Q: What surface of the target does this binder cover?

A: A helical face of a PspA/IM30 family protein from a Deltaproteobacteria bacterium, where nonpolar side chains lie among polar and charged ones. All structures and binding outcomes here are computed predictions, untested by experiment.

Q: The target sequence is: MNDLTLGAAAAALDAELKRFDQIAELLSRLKLDSEKNLDRAARAVQEAAQSEEKVVAAVRDLVAAVARARERQEGQARSVAERAREVGTRRQELQTIVGSFAELGVEASAINLILKEGGNLGEAAERMEKIAGSAKTLRDDAENRDFAEAARQAESPRQQMLSARNKLKLVERKRENE

The starting minibinder, our first parent sequence, is: MSNIRDMIREIRELVEEFAEGRPPPSFVEKARERIRRIQRRLSRDGGDSDRPELFRAYIILFEAIIDIIETIEELER

Predicted starting complex, target first:
């Protein structure tokens, strides 16, 4: 009971079918008009019976090969389904990070509006520091979740926002000394 | 026609230059022009992969920071 591949089992069946056809055609052409030809026909009938048994066995081997292929595919389908669930979870985690980046953008735009409308420079500086803190948290969260690219992308906004806050504080001090 | 990988590389290079030094005043204007070209390409492509969403969110944040820096420089006058 050897475990044939699907391809090998199909090829074996085809070969046995061709052999049976050859025996059947030879038998159909024999003239049954001599003891020699009757002996040949009897031998061909016996060979056809043996060939038919081999055809049946090859069919059984092919059926078994199909069953094994289906079992393997079902196992792989379960593995794919589990991996698909993991991908869905990772996508949701990434979407949370994307949302956090978007929130920082909204907050940064709000700071610029405060500055352009002549608002409180101290409040703007506090908001800049808050955004830098949020960017640091986002970096750490992305790193902990193995989103290294997102973690790297959060570092520049953190540093630039702190730099901008420091510049704004110098502007605030300068205006207070006037 | 540049692909998304090329656009990500270009933005990363701009961010690295911006983060590591004090760029000259003309850098902000050139960076804005490049960002606008990239944003227009993203809108035309209409792709829905997760990489475009993160990249788009990052560009918006980066542009907002550049706006803040430019406004602070105006206030120094």
């Amino acid at each position: 009971m050897n475990d044939l591949t699907l391809g090998a089992a199909a090829a074996a069946l085809d070969a046995e079918l061709k052999r049976f056809d050859q025996i059947a055609e030879l038998l159909s052409r024999l003239k049954l008009d001599s003891e020699k030809n009757l002996d040949r026909a009897a031998r061909a009938v016996q060979e056809a019976a043996q060939s038919e048994e081999k055809v049946v066995a090859a069919v059984r081997d092919l059926v078994a090969a199909v069953a094994r292929a289906r079992e393997r595919q079902e196992g792989q389908a379960r593995s794919v389904a589990e991996r698909a669930r993991e991908v869905g979870t990772r996508r949701q985690e990434l979407q949370t990070i994307v949302g956090s980046f978007a929130e920082l953008g909204v907050e940064a735009s709000a700071i610029n509006l405060i500055l352009k409308e002549g608002g409180n420079l101290g409040e703007a500086a506090e908001r800049m520091e808050k955004i830098a803190g949020s960017a640091k948290t986002l970096r750490d969260d992305a790193e902990n979740r193995d989103f290294a690219e997102a973690a790297r992308q959060a570092e520049s906004p953190r540093q630039q926002m702190l730099s901008a806050r420091n510049k704004l504080k110098l502007v605030e001090r300068k205006r207070e000394n006037e | 026609m540049s692909n998304i990988r090329d656009m990500i590389r270009e933005i990363r290079e701009l961010v690295e230059e911006f983060a590591e030094g004090r760029p000259p005043p003309s850098f902000v204007e050139k960076a804005r022009e490049r960002i606008r070209r990239i944003q227009r390409r993203l809108s035309r492509d209409g792709g829905d992969s997760d990489r475009p969403e993160l990249f788009r969110a990052y560009i918006i944040l980066f542009e907002a920071i550049i706006d803040i820096i430019e406004t602070i420089e105006e206030l120094e006058r």

How do they meet?

A: Mainly through the binder's third helix. Edits always refer to the binder, which ends at residue 77; every higher number belongs to the target.

Q: What does I65A do?

A: Ile65, in helix 3, rests on target Pro157 and Met161. The design comes out far behind in the prediction, with no reliable placement on the target. Alanine is probably too short to cover that nonpolar patch.

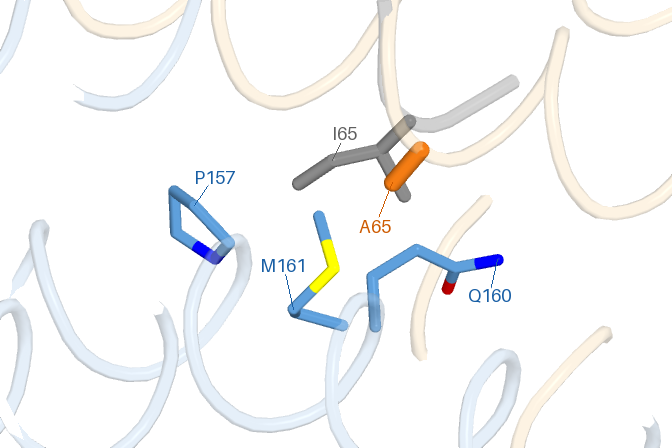
I65A beside target Pro157, Gln160 and Met161, with the old side chain gray, the new one orange and target residues blue. These views use one predicted model apiece and draw its polar contacts as dashes; the text follows the consensus of the predictions, so the two can differ.

Q: And A64S/T71E/L75W?

A: Along helix 3, Ala64 touches target Ala108, Thr71 meets Leu115 and hydrogen-bonds to Asn112, and Leu75 has a backbone hydrogen bond to Arg175. Predicted binding is essentially unchanged, so the parent sequence stays. Ser64 adds a hydrogen bond to Ser109, Glu71 trades Asn112 for Lys116, and Trp75 spreads over Leu115, Gly118, Leu121 and Arg175. Losses elsewhere, including binder Ile72's contact with Leu168, may offset the gains.

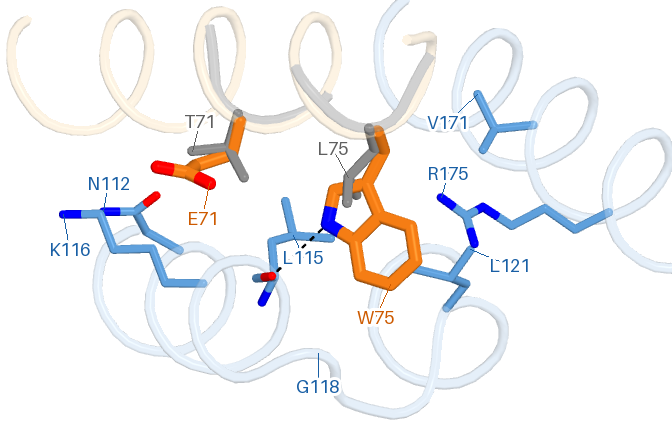
L75W and T71E near target Asn112, Leu115, Lys116 and Arg175.

Q: What about V15Y/Y58T/D67Y?

A: Val15, in helix 1, has no lasting contact, Tyr58 lies against target Gln153 and Pro157, and Asp67 grazes Asn112. Predicted affinity decreases, and the binding geometry becomes uncertain. Losing the ring at 58 is a plausible cause, though not an isolated one.

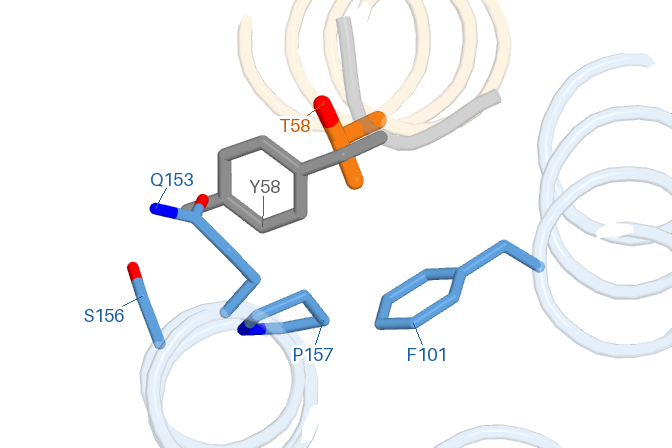
Y58T beside target Phe101, Gln153, Ser156 and Pro157.

Q: How does A64E/L75G fare?

A: This replaces the residues facing target Ala108 and Arg175. The design is less likely to bind, by the model, and finds no dependable pose. Glutamate may be costly to bury, and glycine may loosen the helix end.

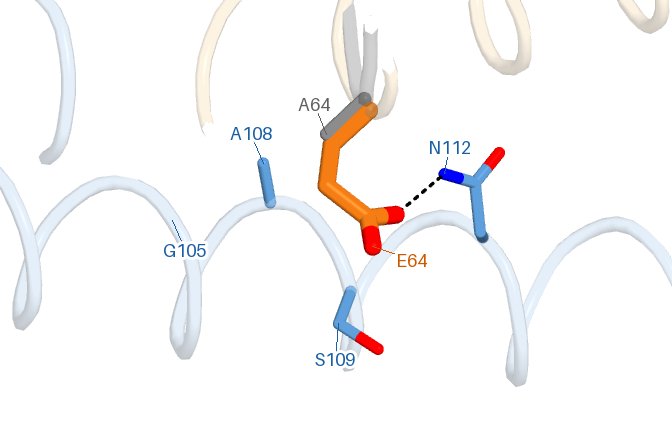
A64E near target Gly105, Ala108, Ser109 and Asn112.

Q: And R12Y/A57V/I68R?

A: Arg12 has no steady partner, Ala57 skims target Val98, Phe101 and Ala102, and Ile68 nestles among Ala108, Ile111, Asn112 and Met161. Predicted binding is greatly reduced, leaving no trustworthy complex. A long, charged arginine probably suits that largely nonpolar site poorly, although the other edits may contribute.

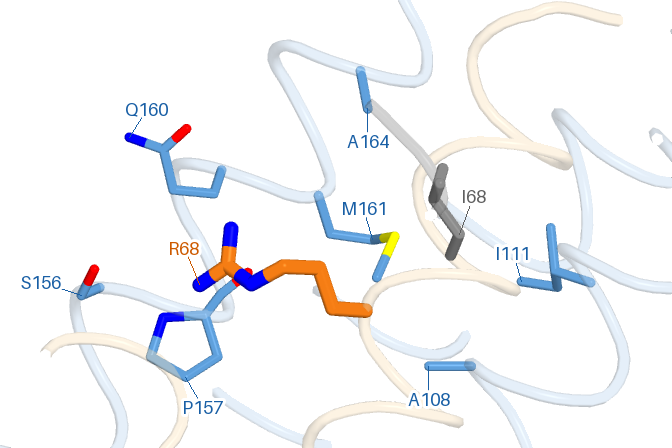
I68R laid onto the parent's pose, near target Ala108, Ile111 and Met161.

Q: What happens with D50G/I68V?

A: Besides changing Ile68 again, it replaces loop residue Asp50, which forms a salt bridge with target Arg91 and touches Leu94. Predicted affinity increases, and this becomes the parent sequence. Gly50 holds no steady contact, while Val68 keeps Ile111 and Asn112. The contacts don't explain the gain; a freer loop or smaller side chain might help the helix settle.

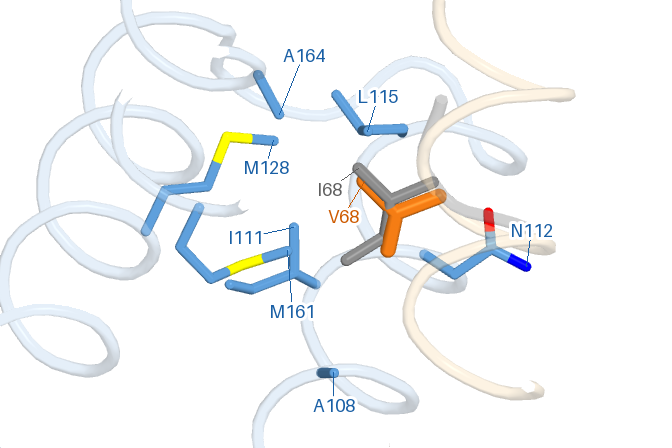
I68V among target Ala108, Ile111, Asn112 and Met161.

Q: And L54F/F55V/D67N?

A: Early in helix 3, Leu54 contacts target Val98, Phe101 and Ala150, and Phe55 contacts Glu149; further along, Asp67 brushes Asn112. This design comes out behind in the prediction. Phe54 adds Gln153 and Asn67 remains peripheral, but Val55 loses Glu149, perhaps because it is too short.

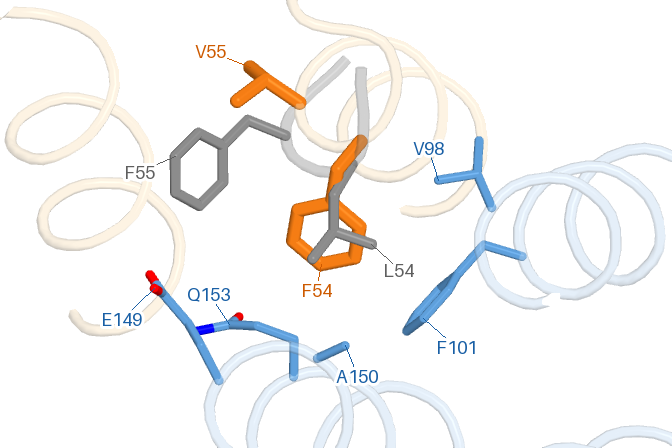
L54F and F55V near target Val98, Phe101, Glu149 and Ala150.

Q: What about F62Q/D67N?

A: Phe62, midway along helix 3, lacks a consistent partner, and Asp67 only just reaches target Asn112. The design is predicted to bind more tightly, and both edits are kept. Gln62 hydrogen-bonds to Ser156 and Gln160, and binder Tyr58 also bonds to Ser156. Since Asn67 gains no contact, matching glutamine to these polar neighbors is the likelier explanation.

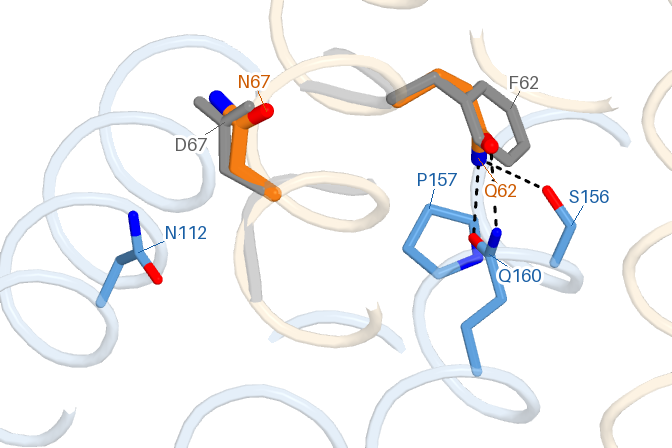
F62Q and D67N with target Asn112, Ser156 and Gln160.

Q: What does I11F do?

A: Ile11, in helix 1, makes no sustained target contact. Predicted affinity increases greatly, so the edit joins the parent sequence. Phe11 makes none either, but binder Arg5 gains a salt bridge to Glu149, and Phe55 settles against Glu149 and Gln153. The effect seems indirect, perhaps through how the binder's helices pack together.

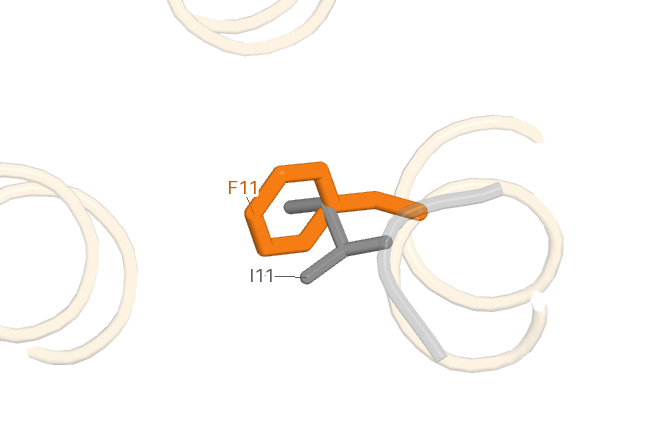
I11F, with no target residue close enough to draw.

Q: And G50V/I66N?

A: Gly50 now lightly touches target Arg91 and Leu94, and Ile66 grazes Gln160. The design is much less likely to bind, by the model, and cannot be placed reliably. Valine may strain the loop, or asparagine may destabilize helix 3.

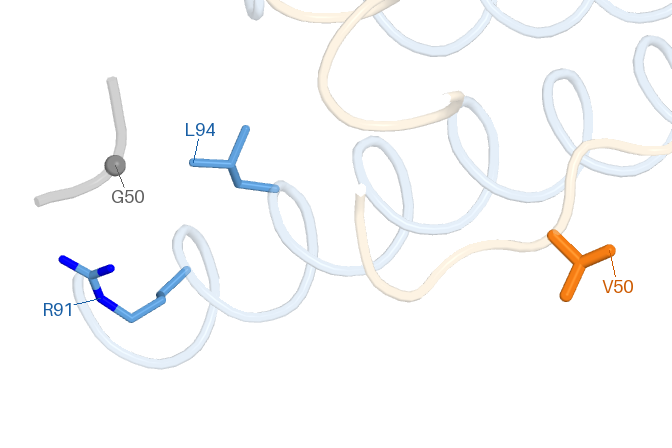
G50V laid onto the parent's pose, beside target Arg91 and Leu94.

Q: How about R12N/F18Y/A64F?

A: In helix 1, Arg12 brushes target Arg152 and Ser156, while Phe18 covers Gln160, Ser163 and Lys167. Ala64 faces Gly105. Predicted binding is improved, and all three edits carry forward. Asn12 hydrogen-bonds to Gln153, Tyr18 keeps the same partners, and Phe64 spans Gly105 and Ser109. Glycine's lack of a side chain plausibly leaves room for the ring, but no edit can be credited alone.

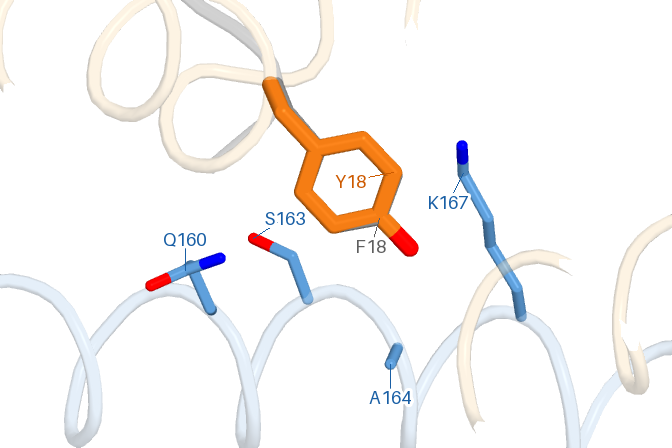
F18Y beside target Gln160, Ser163 and Lys167.

Q: And F55V/A57L?

A: Phe55 leans on target Glu149, and Ala57 skims Val98 and Phe101. The design is predicted to bind more weakly. Leu57 gains firmer contact with Val98, but Val55 scarcely reaches Glu149, and the binder's Arg5 salt bridge and Asn12 hydrogen bond disappear. Both designs containing F55V fall behind, which suggests the ring matters.

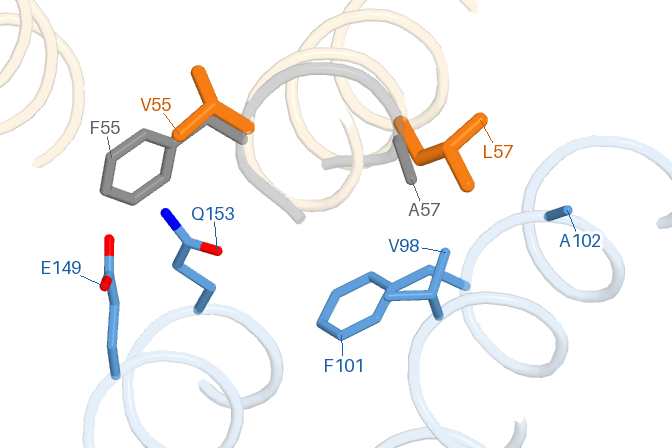
A57L and F55V near target Val98, Phe101, Glu149 and Gln153.

Q: What does Y58F change?

A: It removes the hydroxyl from the ring lying on target Gln153 and Pro157. Predicted affinity stays about level, and the parent sequence keeps tyrosine. Phe58 contacts Gln153 and Ser156, so the hydroxyl appears dispensable.

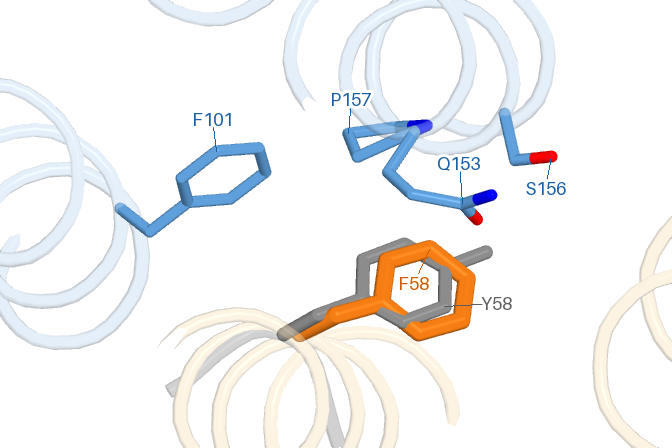
Y58F beside target Gln153, Ser156 and Pro157.

Q: And G50D/E53K?

A: Gly50 has no stable partner here, and Glu53 hydrogen-bonds to target Gln95. Predicted binding is roughly unchanged, and neither edit is kept. Asp50 restores the Arg91 salt bridge while Lys53 loses the hydrogen bond. These may cancel, or this edge may matter little.

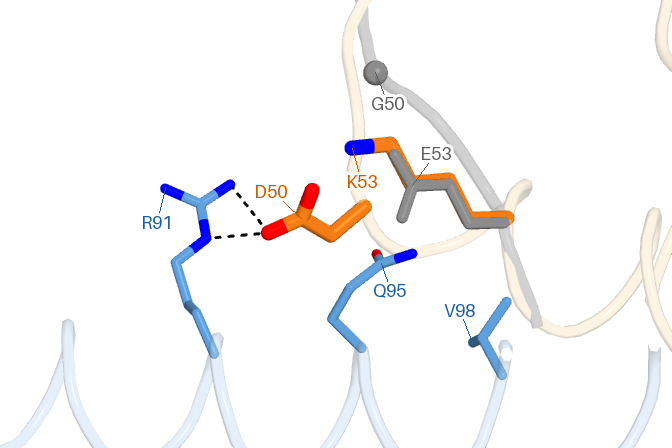
E53K and G50D near target Arg91, Gln95 and Val98.

Q: What about Y18L/L54E/L61I?

A: Tyr18 covers target Gln160, Ser163 and Lys167; Leu54 meets Phe101, Glu149 and Ala150; and Leu61 meets Phe101, Leu104 and Pro157. Predicted affinity decreases sharply. Leu18 retains only Ser163, Glu54 shifts to Leu94, and Ile61 loses Phe101. Uncovering Phe101 and introducing a negative charge near Glu149 could both hurt.

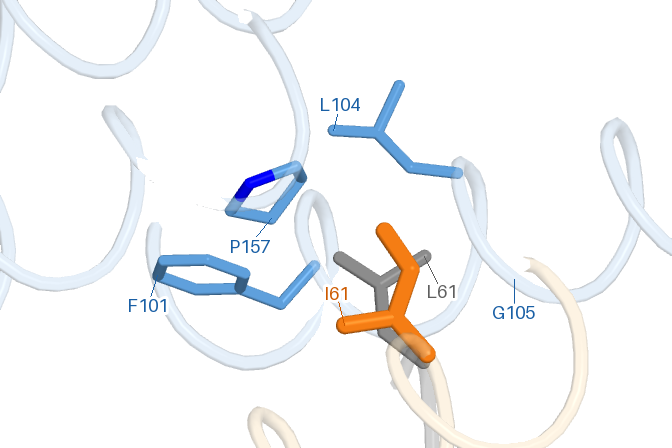
L61I among target Phe101, Leu104, Gly105 and Pro157.

Q: And Y18M/V68L/I72F?

A: Tyr18 has those same partners, Val68 sits against target Ala108, Ile111 and Asn112, and Ile72 fits among Leu115, Met128, Ala164, Lys167 and Leu168. The design comes out far behind in the prediction, without a credible pose. Larger side chains may overfill the sites at 68 and 72, though losing the ring at 18 could also matter.

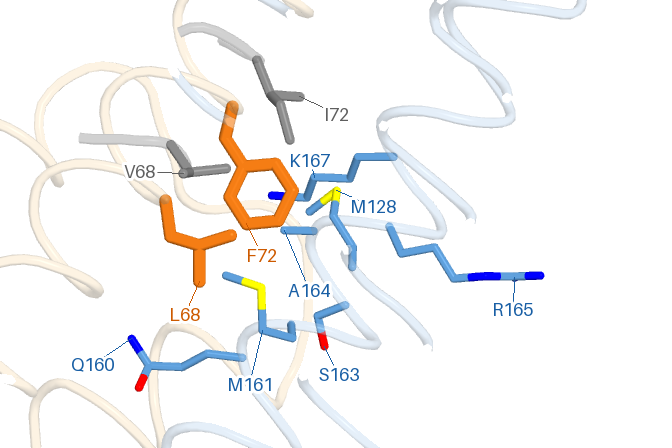
I72F and V68L laid onto the parent's pose, near target Met128, Met161, Ala164 and Lys167.

Q: Which design is best overall?

A: The one carrying I11F/R12N/F18Y/D50G/F62Q/A64F/D67N/I68V. It is predicted to bind far more tightly than the start, with a confidently modelled interface.

Its sequence is: MSNIRDMIREFNELVEEYAEGRPPPSFVEKARERIRRIQRRLSRDGGDSGRPELFRAYIILQEFIINVIETIEELER

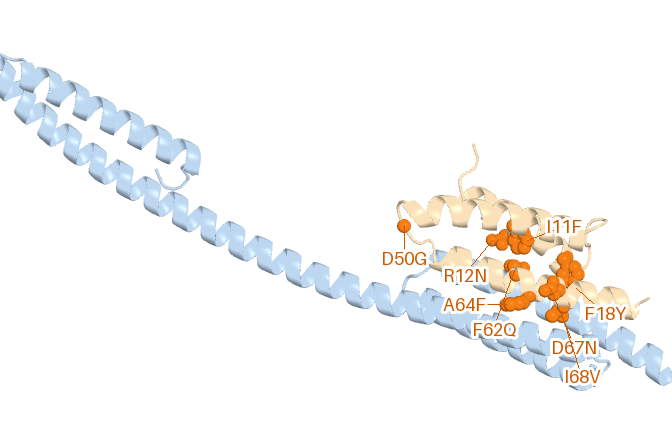
The final complex, with the target pale blue, the binder pale orange and side chains that differ from the start as orange spheres.

Q: What does this target want from a binder?

A: The predictions favor a nonpolar stripe along helix 3: Leu54 and Leu61 on target Phe101, Ile65 on Pro157 and Met161, a compact Val68 on Ile111, and Ile72 by Leu115 and Leu168. They also favor rings at binder positions 18, 55, 58 and 64, with Phe11 apparently helping indirectly. Polar partners complete the interface: binder Arg5 for target Glu149, Asn12 for Gln153, and Gln62 for Gln160.

They disfavor shrinking Ile65 to alanine. Less certainly, because those edits come in groups, they disfavor charge at 54, 64 or 68, extra bulk at 68 and 72, and removing the rings at 18, 55 or 58.